Nanobody variants against a Rothia tetratricopeptide repeat protein

Target, a tetratricopeptide repeat protein from Rothia (possibly one domain of it): TAWSKIRREKEIDPKTYAQAQLGLGTAYAESGKPDQAIKTWSSISHDDDPKTYADAQLNLGNTYDDLGKLDEAIKTWSSISHDDDPETYA

Starting nanobody, 125 residues: QVQLQESGGGLVQAGGSLRLSCAASGRTDYIIPDGWFRQAPGKEREFVAAITGRRGNAKYVDSVKGRFTISRDNSKNTVYLEMNSLKPEDTAVYYCGALVLRRNSEGEYYTEKYWGQGTQVTVSS

The predicted pose of the binder on its target:
């Protein structure tokens, strides 16, 4: 796919890599391939790009929820935290 | 900012029922799950139930399964906790909580956690 062709080594350009992986995971999900979407989005780390990581965690949580995996969904969404969050959900 | 307000608490005899409501205002952002927690005197706040905003998937602590039902009315931005077969051990202040997805002016997503003020539930034997 076009996303696979623009894939690059994380160590060289992690932000562009993260954005490409976000798009690829979205394409998998839209194609009815949630397991591949989960795998792709899970490859994105916070160090690659914090904004793209947050987007990926949102998508992961939503996909876990769509699959009925509530524990995984809540855990994933809870990982998207504000640096100075004044309250905790738990 | 999101504000949560609980209602529906009170005094009830063991075996009785109550329905708690948690109304939310300021929900211009996406609220991912809603939850109910409780705190008995001298104890830590404990999880009771949660429901997701997208699919309505629900989870309960074991001690309330089969007796409590969480539900949500998205048109009213309100989550409910129906509590049946109440026991003295259910006596606590009940708090609703929300995990809220927010977006800053640059379009970046983050989450924040909010709590309501609490509503007292007292179950007499």

All structures and binding outcomes here were computed, and none was measured in an assay. Residues are numbered sequentially along each chain, without an antibody scheme.

The site was largely helical, with hydrophobic side chains flanked by acidic ones. At the start, the nanobody's I32 and P33 in CDR1 and L99 in CDR3 gathered around target W77. CDR2 made hydrogen bonds and salt bridges to target D65, D66 and D71. CDR3 also covered target K51, D55, L58 and I80, while framework residues reached target E87, T88 and Y89. All mutations were in the nanobody, and each variant was built on and compared with the best design so far.

Variant 1. With I32L in CDR1 and R55G in CDR2, predicted affinity increased greatly. Leucine lay against target W77, as isoleucine had. Glycine gave up the arginine's salt bridge to target D66 and only grazed D65, so that bridge was evidently dispensable. A better leucine fit or a freer CDR2 backbone could explain the gain, but the two were not separated. Both mutations were kept.

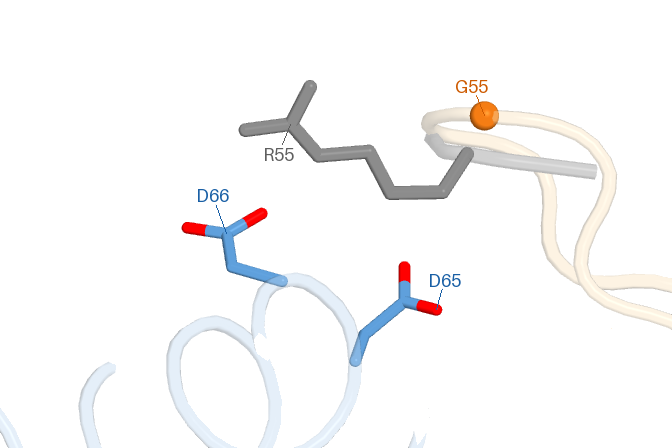
R55G beside target D65 and D66, with the old side chain gray, the new one orange and target residues blue. Each close-up shows one of several predicted models, with close polar atoms joined by dashes; a bond that most other predictions lack is treated as absent in the text.

Variant 2. The CDR3 mutations L101I, E112Y and K113N were predicted to be severely damaging. L101 had rested on target L58, E112 had no lasting contact, and K113 had brushed target D85 and E87. The variant could not be placed reliably on the target, so no new contacts could explain the result. It was discarded.

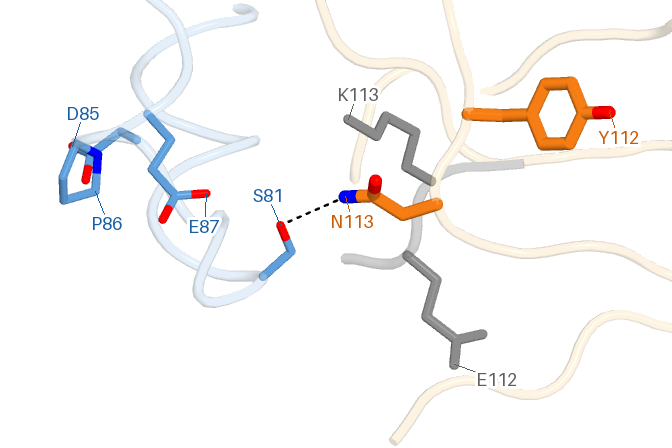
K113N and E112Y with target S81, D85, P86 and E87.

Variant 3. G35Q in CDR1 and G55V in CDR2 underperformed in silico. Glutamine lost the glycine's faint contact with target Y89, and the nanobody's F37 also left that tyrosine. Valine added packing against target D65, though a nonpolar branch is a poor partner for a carboxylate. Either position may have needed glycine's small size or flexibility, and both glycines stayed.

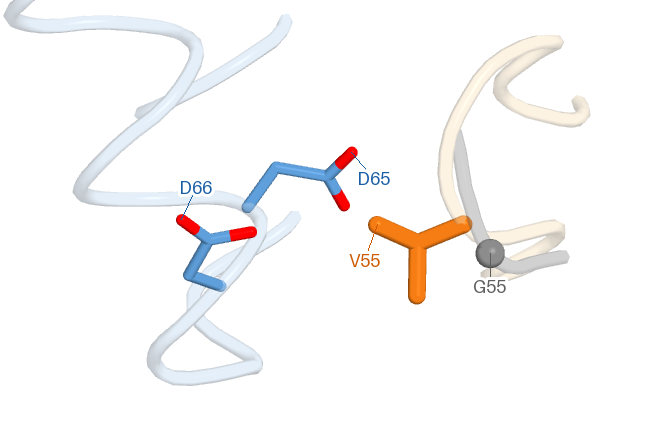
G55V near target D65 and D66.

Variant 4. A design carrying E108R, Y109L and K113D in CDR3 was predicted to bind more tightly. The pose shifted, and residue 108 moved from target K51 to P50 and D84, where a positive charge plausibly suited the acidic surroundings. L109 covered target A54, D55 and L58, whereas the tyrosine had been resting on L58 alone. Residue 113 lost its marginal contacts, and framework F37 left target Y89. All three mutations were carried forward.

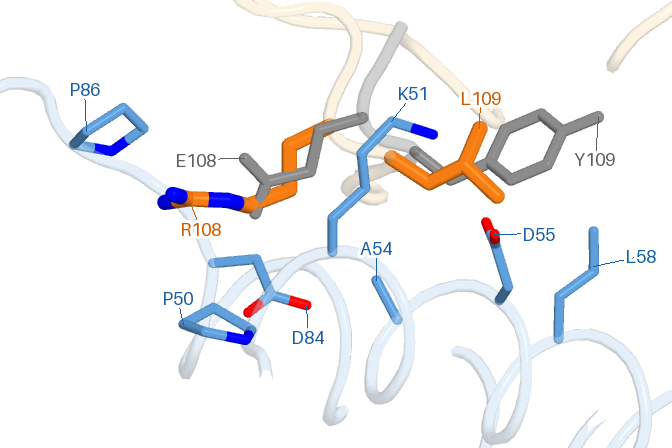
Y109L and E108R with target P50, K51, A54, D55, L58 and D84.

Variant 5. Predicted affinity decreased sharply with R54I in CDR2 and L109N in CDR3. R54 had packed against target N62 and formed a salt bridge with D66, and isoleucine replaced neither interaction. The pose changed, leaving N109 against target E11, far along the sequence from the leucine's partners. Removing a charged anchor and a hydrophobic one together probably unseated the nanobody. Neither mutation was kept.

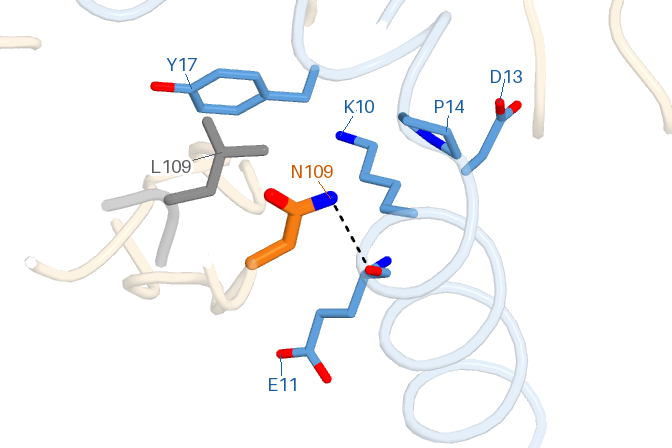
L109N, with the old binder laid onto the new pose, near target K10, E11, D13, P14 and Y17.

Variant 6. R108K and T111F, both in CDR3, underperformed badly in silico. R108 had contacted target P50 and D84, while T111 had packed on target I80 and hydrogen-bonded to the backbone of W77. No dependable pose emerged. Lysine preserved the charge, so the likelier cause was phenylalanine, which is much bulkier than threonine and lacks its hydroxyl. The pair was dropped.

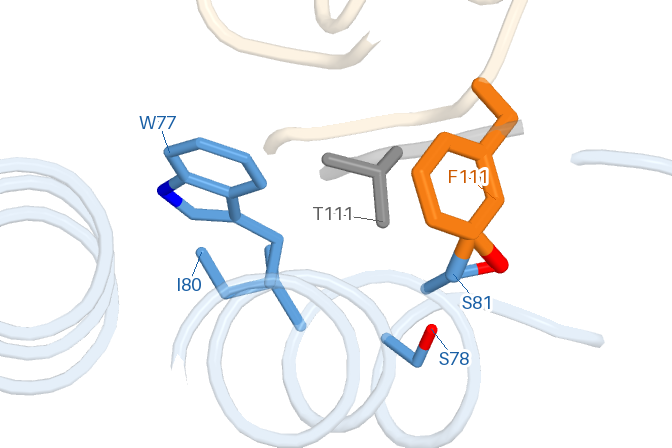
T111F with target W77, S78, I80 and S81.

Variant 7. The CDR1 pair Y30S and P33V was predicted to be advantageous. Residue 30 had no stable target contact in either form, and valine covered target I74 and W77 just as proline had. Elsewhere, the nanobody's R108 gained a salt bridge to target D83. Replacing proline may have let the loop settle while keeping a compact nonpolar group on that patch, though the local contacts did not show why the pair helped. Both were retained.

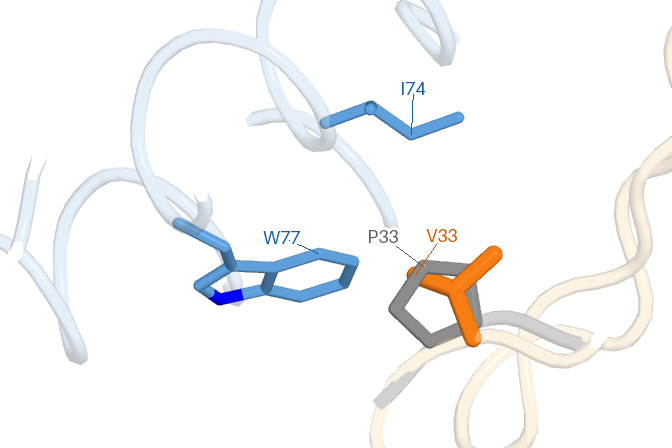
P33V against target I74 and W77.

Variant 8. Combining L32I in CDR1 with T111I in CDR3 caused a large decrease in predicted affinity. Residue 32, back to its starting identity, still met target W77. I111 packed on target W77 and I80 and made a backbone hydrogen bond to S81, but lost the threonine's hydrogen bonds to the backbone of W77 and I80. The nanobody's L99 also left target W77, and R108 lost its bridge to D83. Packing seemed a poor substitute for the hydroxyl, although the reversion at 32 may have contributed. Both were rejected.

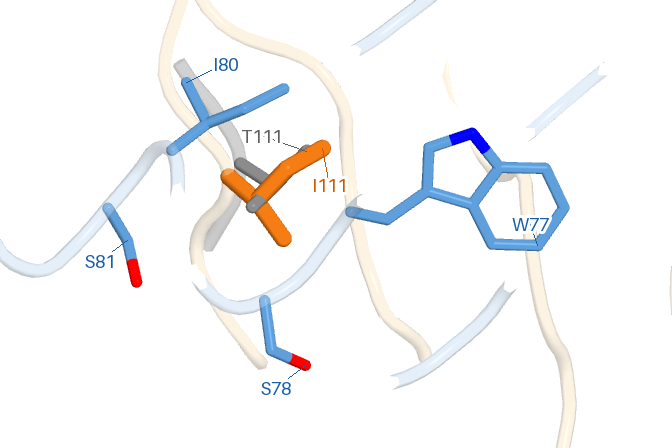
T111I with target W77, S78, I80 and S81.

Variant 9. With K59L in CDR2 and L109Q in CDR3, the nanobody was predicted to bind more weakly. L59 still lay against target L70 and D71 but could not form the lysine's salt bridge to D71. Q109 exchanged packing on target D55 and L58 for a hydrogen bond to D55. Either loss could have outweighed that bond and the new contact between the nanobody's T111 and target W77. The best design so far was unchanged.

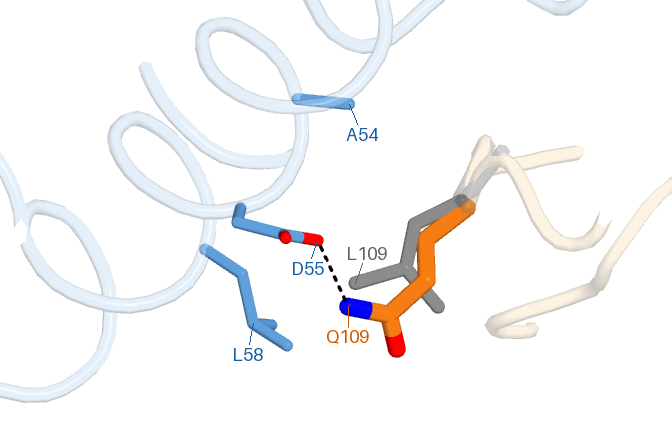
L109Q beside target A54, D55 and L58.

Variant 10. G53A and A58T in CDR2, together with L101I and E112Y in CDR3, outperformed the best design so far in silico. Residue 53 stayed clear of the target, residue 58 still only skimmed target L70, and I101 preserved the contact with target L58. Y112 supplied new packing on target H82, a plausible source of the gain. Nearby, R103 formed a salt bridge with target D55 and L109 reached A54, while N57 met target G68. T52 left target W77, and R108 lost its bridge to D83. All four mutations were kept. Both CDR3 mutations had been in variant 2, so their effect apparently depended on the surrounding sequence.

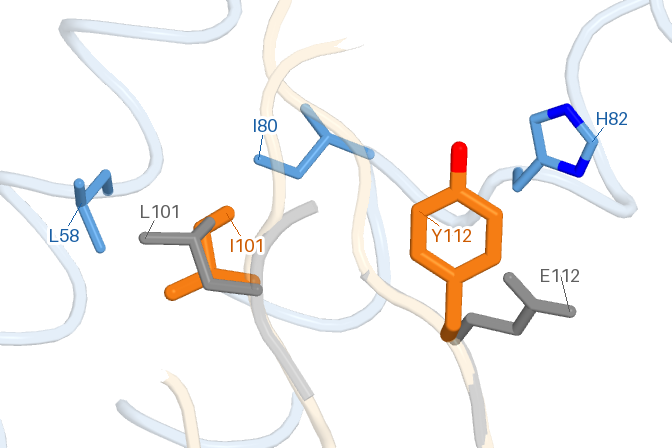
L101I and E112Y with target L58, I80 and H82.

Variant 11. D34T in CDR1, with E106G and D113N in CDR3, left predicted affinity essentially unchanged. Residues 34 and 113 had no persistent target contact before or after, and residue 106 remained at the fringe of target K51. The nanobody's I101 lost its contact with target L58 at no evident cost. These peripheral acidic side chains seemed to matter little, and the mutations were not adopted.

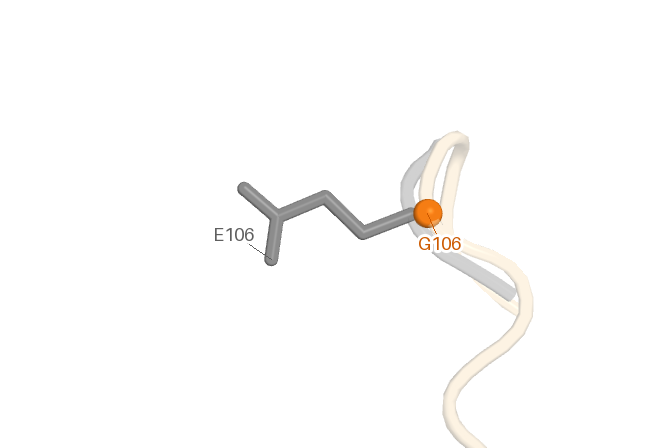
E106G, with no target residue close enough to be drawn.

Variant 12. L32V in CDR1, T52K in CDR2, and R108P and L109F in CDR3 were together predicted to be highly damaging. L32 had spanned target L58 and W77, and T52 had hydrogen-bonded to target D65 and packed on L70. R108 had rested on target P50, and L109 on A54, D55 and L58. With four contacting residues altered and no trustworthy pose, the cause could not be assigned. None was retained.

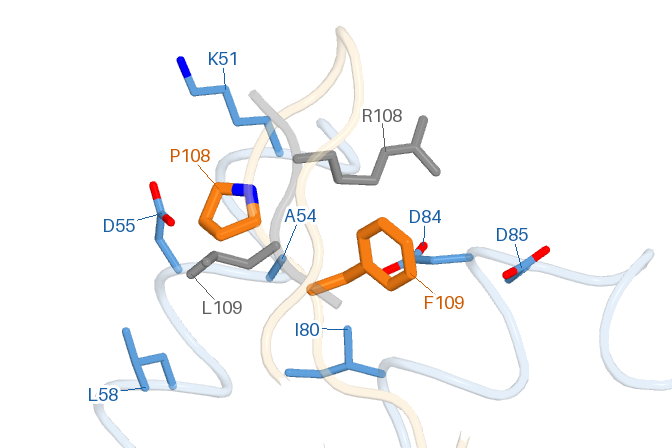
L109F and R108P with target K51, A54, D55, L58, I80, D84 and D85.

Variant 13. Predicted affinity decreased steeply with R103P and E106G in CDR3. Proline removed the salt bridge to target D55, and residue 106 lost its light contact with target K51. The pose shifted, costing CDR2 its packing on target D66, G68 and L70. Since E106G had been tolerated in variant 11, R103P was the probable cause, through lost charge or a constrained loop backbone. The variant was set aside.

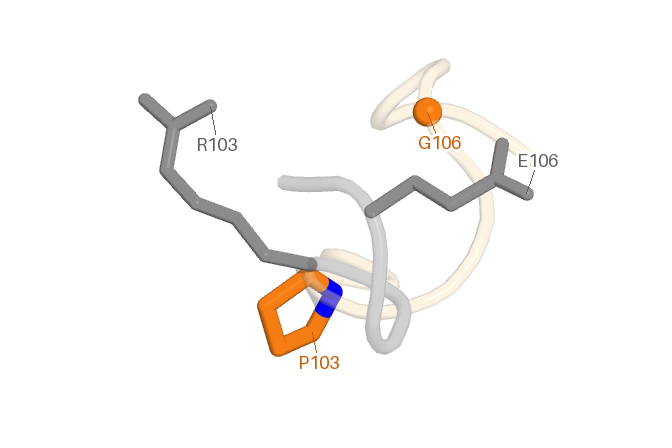
E106G and R103P, with the old binder laid onto the new pose and no target residue close enough to be drawn.

Variant 14. The CDR3 mutations L99I and Y110T underperformed in silico. Isoleucine lost the leucine's contact with target W77. Y110 had packed on target H82 and D85 and hydrogen-bonded to D85, but the shorter threonine only packed on H82 and D83. The neighboring T111 traded its hydrogen bonds with target W77 and I80 for bonds to S81 and H82, suggesting that this stretch of the loop had slipped. Neither mutation was carried forward.

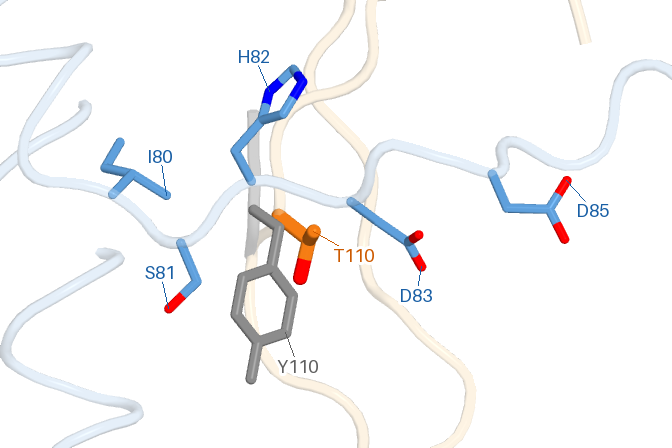
Y110T with target I80, S81, H82, D83 and D85.

Variant 15. E106G and D113N in CDR3 were predicted to be tolerated, with no appreciable change. Residue 106 still grazed target K51, and residue 113 stayed off the target. The match with variant 11 implied that D34T had been neutral too. The nanobody's L99 left target W77 without penalty, hinting that Y110T was the costlier mutation in variant 14. The best design so far stood.

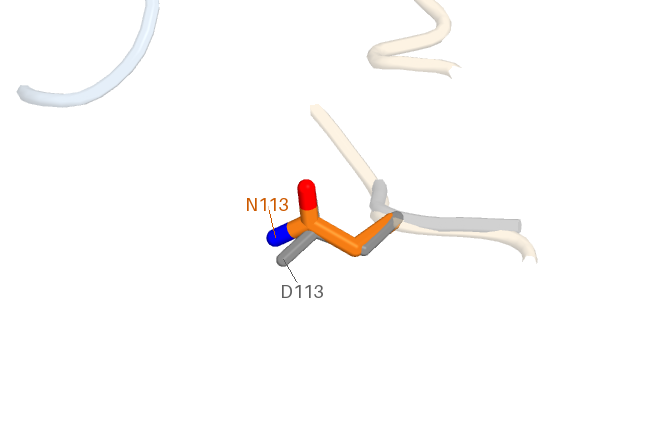
D113N, with no target residue near enough to be drawn.

Variant 16. L32R in CDR1 with R108L in CDR3 was predicted to bind more weakly. R32 kept the contact with target W77 but lost L58, placing a charge on a hydrophobic patch. Residue 108 lost its charge and moved from target P50 to K51. CDR3 rearranged: I101 reached target W77 and I80, and R102 formed a salt bridge with D85. These gains apparently did not offset the losses, which included L99 on target W77, Y110 on target H82 and the T111 hydrogen bond to W77. Both mutations were discarded.

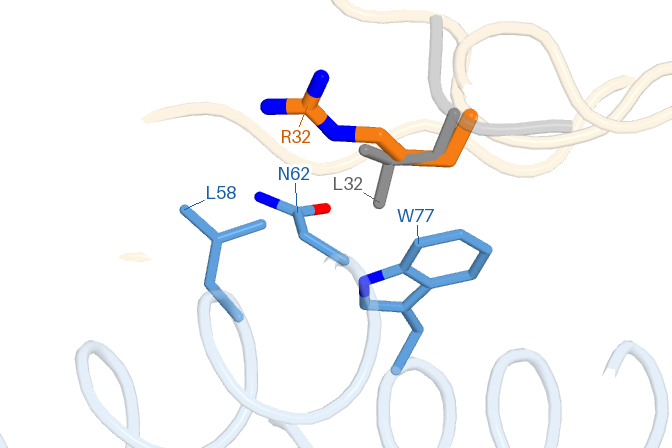
L32R with target L58, N62 and W77.

The best design overall was variant 10, which had a confidently modelled interface and was predicted to bind far more tightly than the start. It carried Y30S, I32L, P33V, G53A, R55G, A58T, L101I, E108R, Y109L, E112Y and K113D.

Final nanobody: QVQLQESGGGLVQAGGSLRLSCAASGRTDSILVDGWFRQAPGKEREFVAAITARGGNTKYVDSVKGRFTISRDNSKNTVYLEMNSLKPEDTAVYYCGALVIRRNSEGRLYTYDYWGQGTQVTVSS

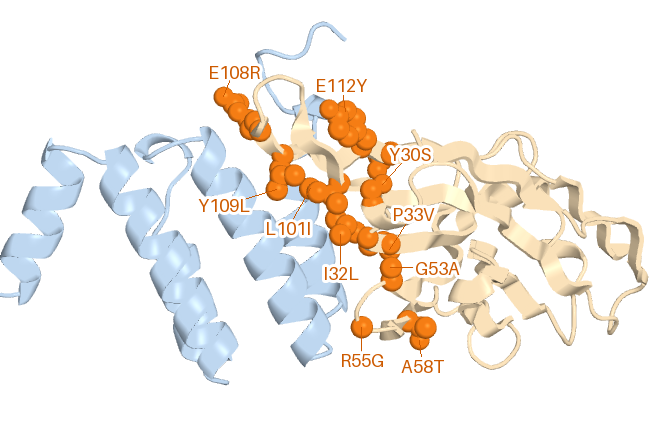
The whole final complex, with the target pale blue, the binder pale orange and side chains that differ from the start as orange spheres.

Most mutations were tested in groups, so preferences at single positions remain inferences. The predictions favored medium-sized aliphatic side chains over target A54, L58, I74 and W77, supplied by the nanobody's L32, V33, L99, I101 and L109. Around that patch, they favored salt bridges from R54, K59 and R103 to target D66, D71 and D55, respectively, and hydrogen bonds from T52 and N57 to target D65. Along the target's W77 to D85 stretch, they favored a small hydroxyl-bearing residue at nanobody position 111, flanked by tyrosines that covered target H82. Glycine at 55 and arginine at 108 belonged to the preferred combination, while nanobody positions 34, 106 and 113 tolerated change in the final design. The predictions argued against polar or charged residues at 32 and 109, nonpolar replacements for T111, shortening Y110, proline at 103, and removing the positive charge at 54 or 59.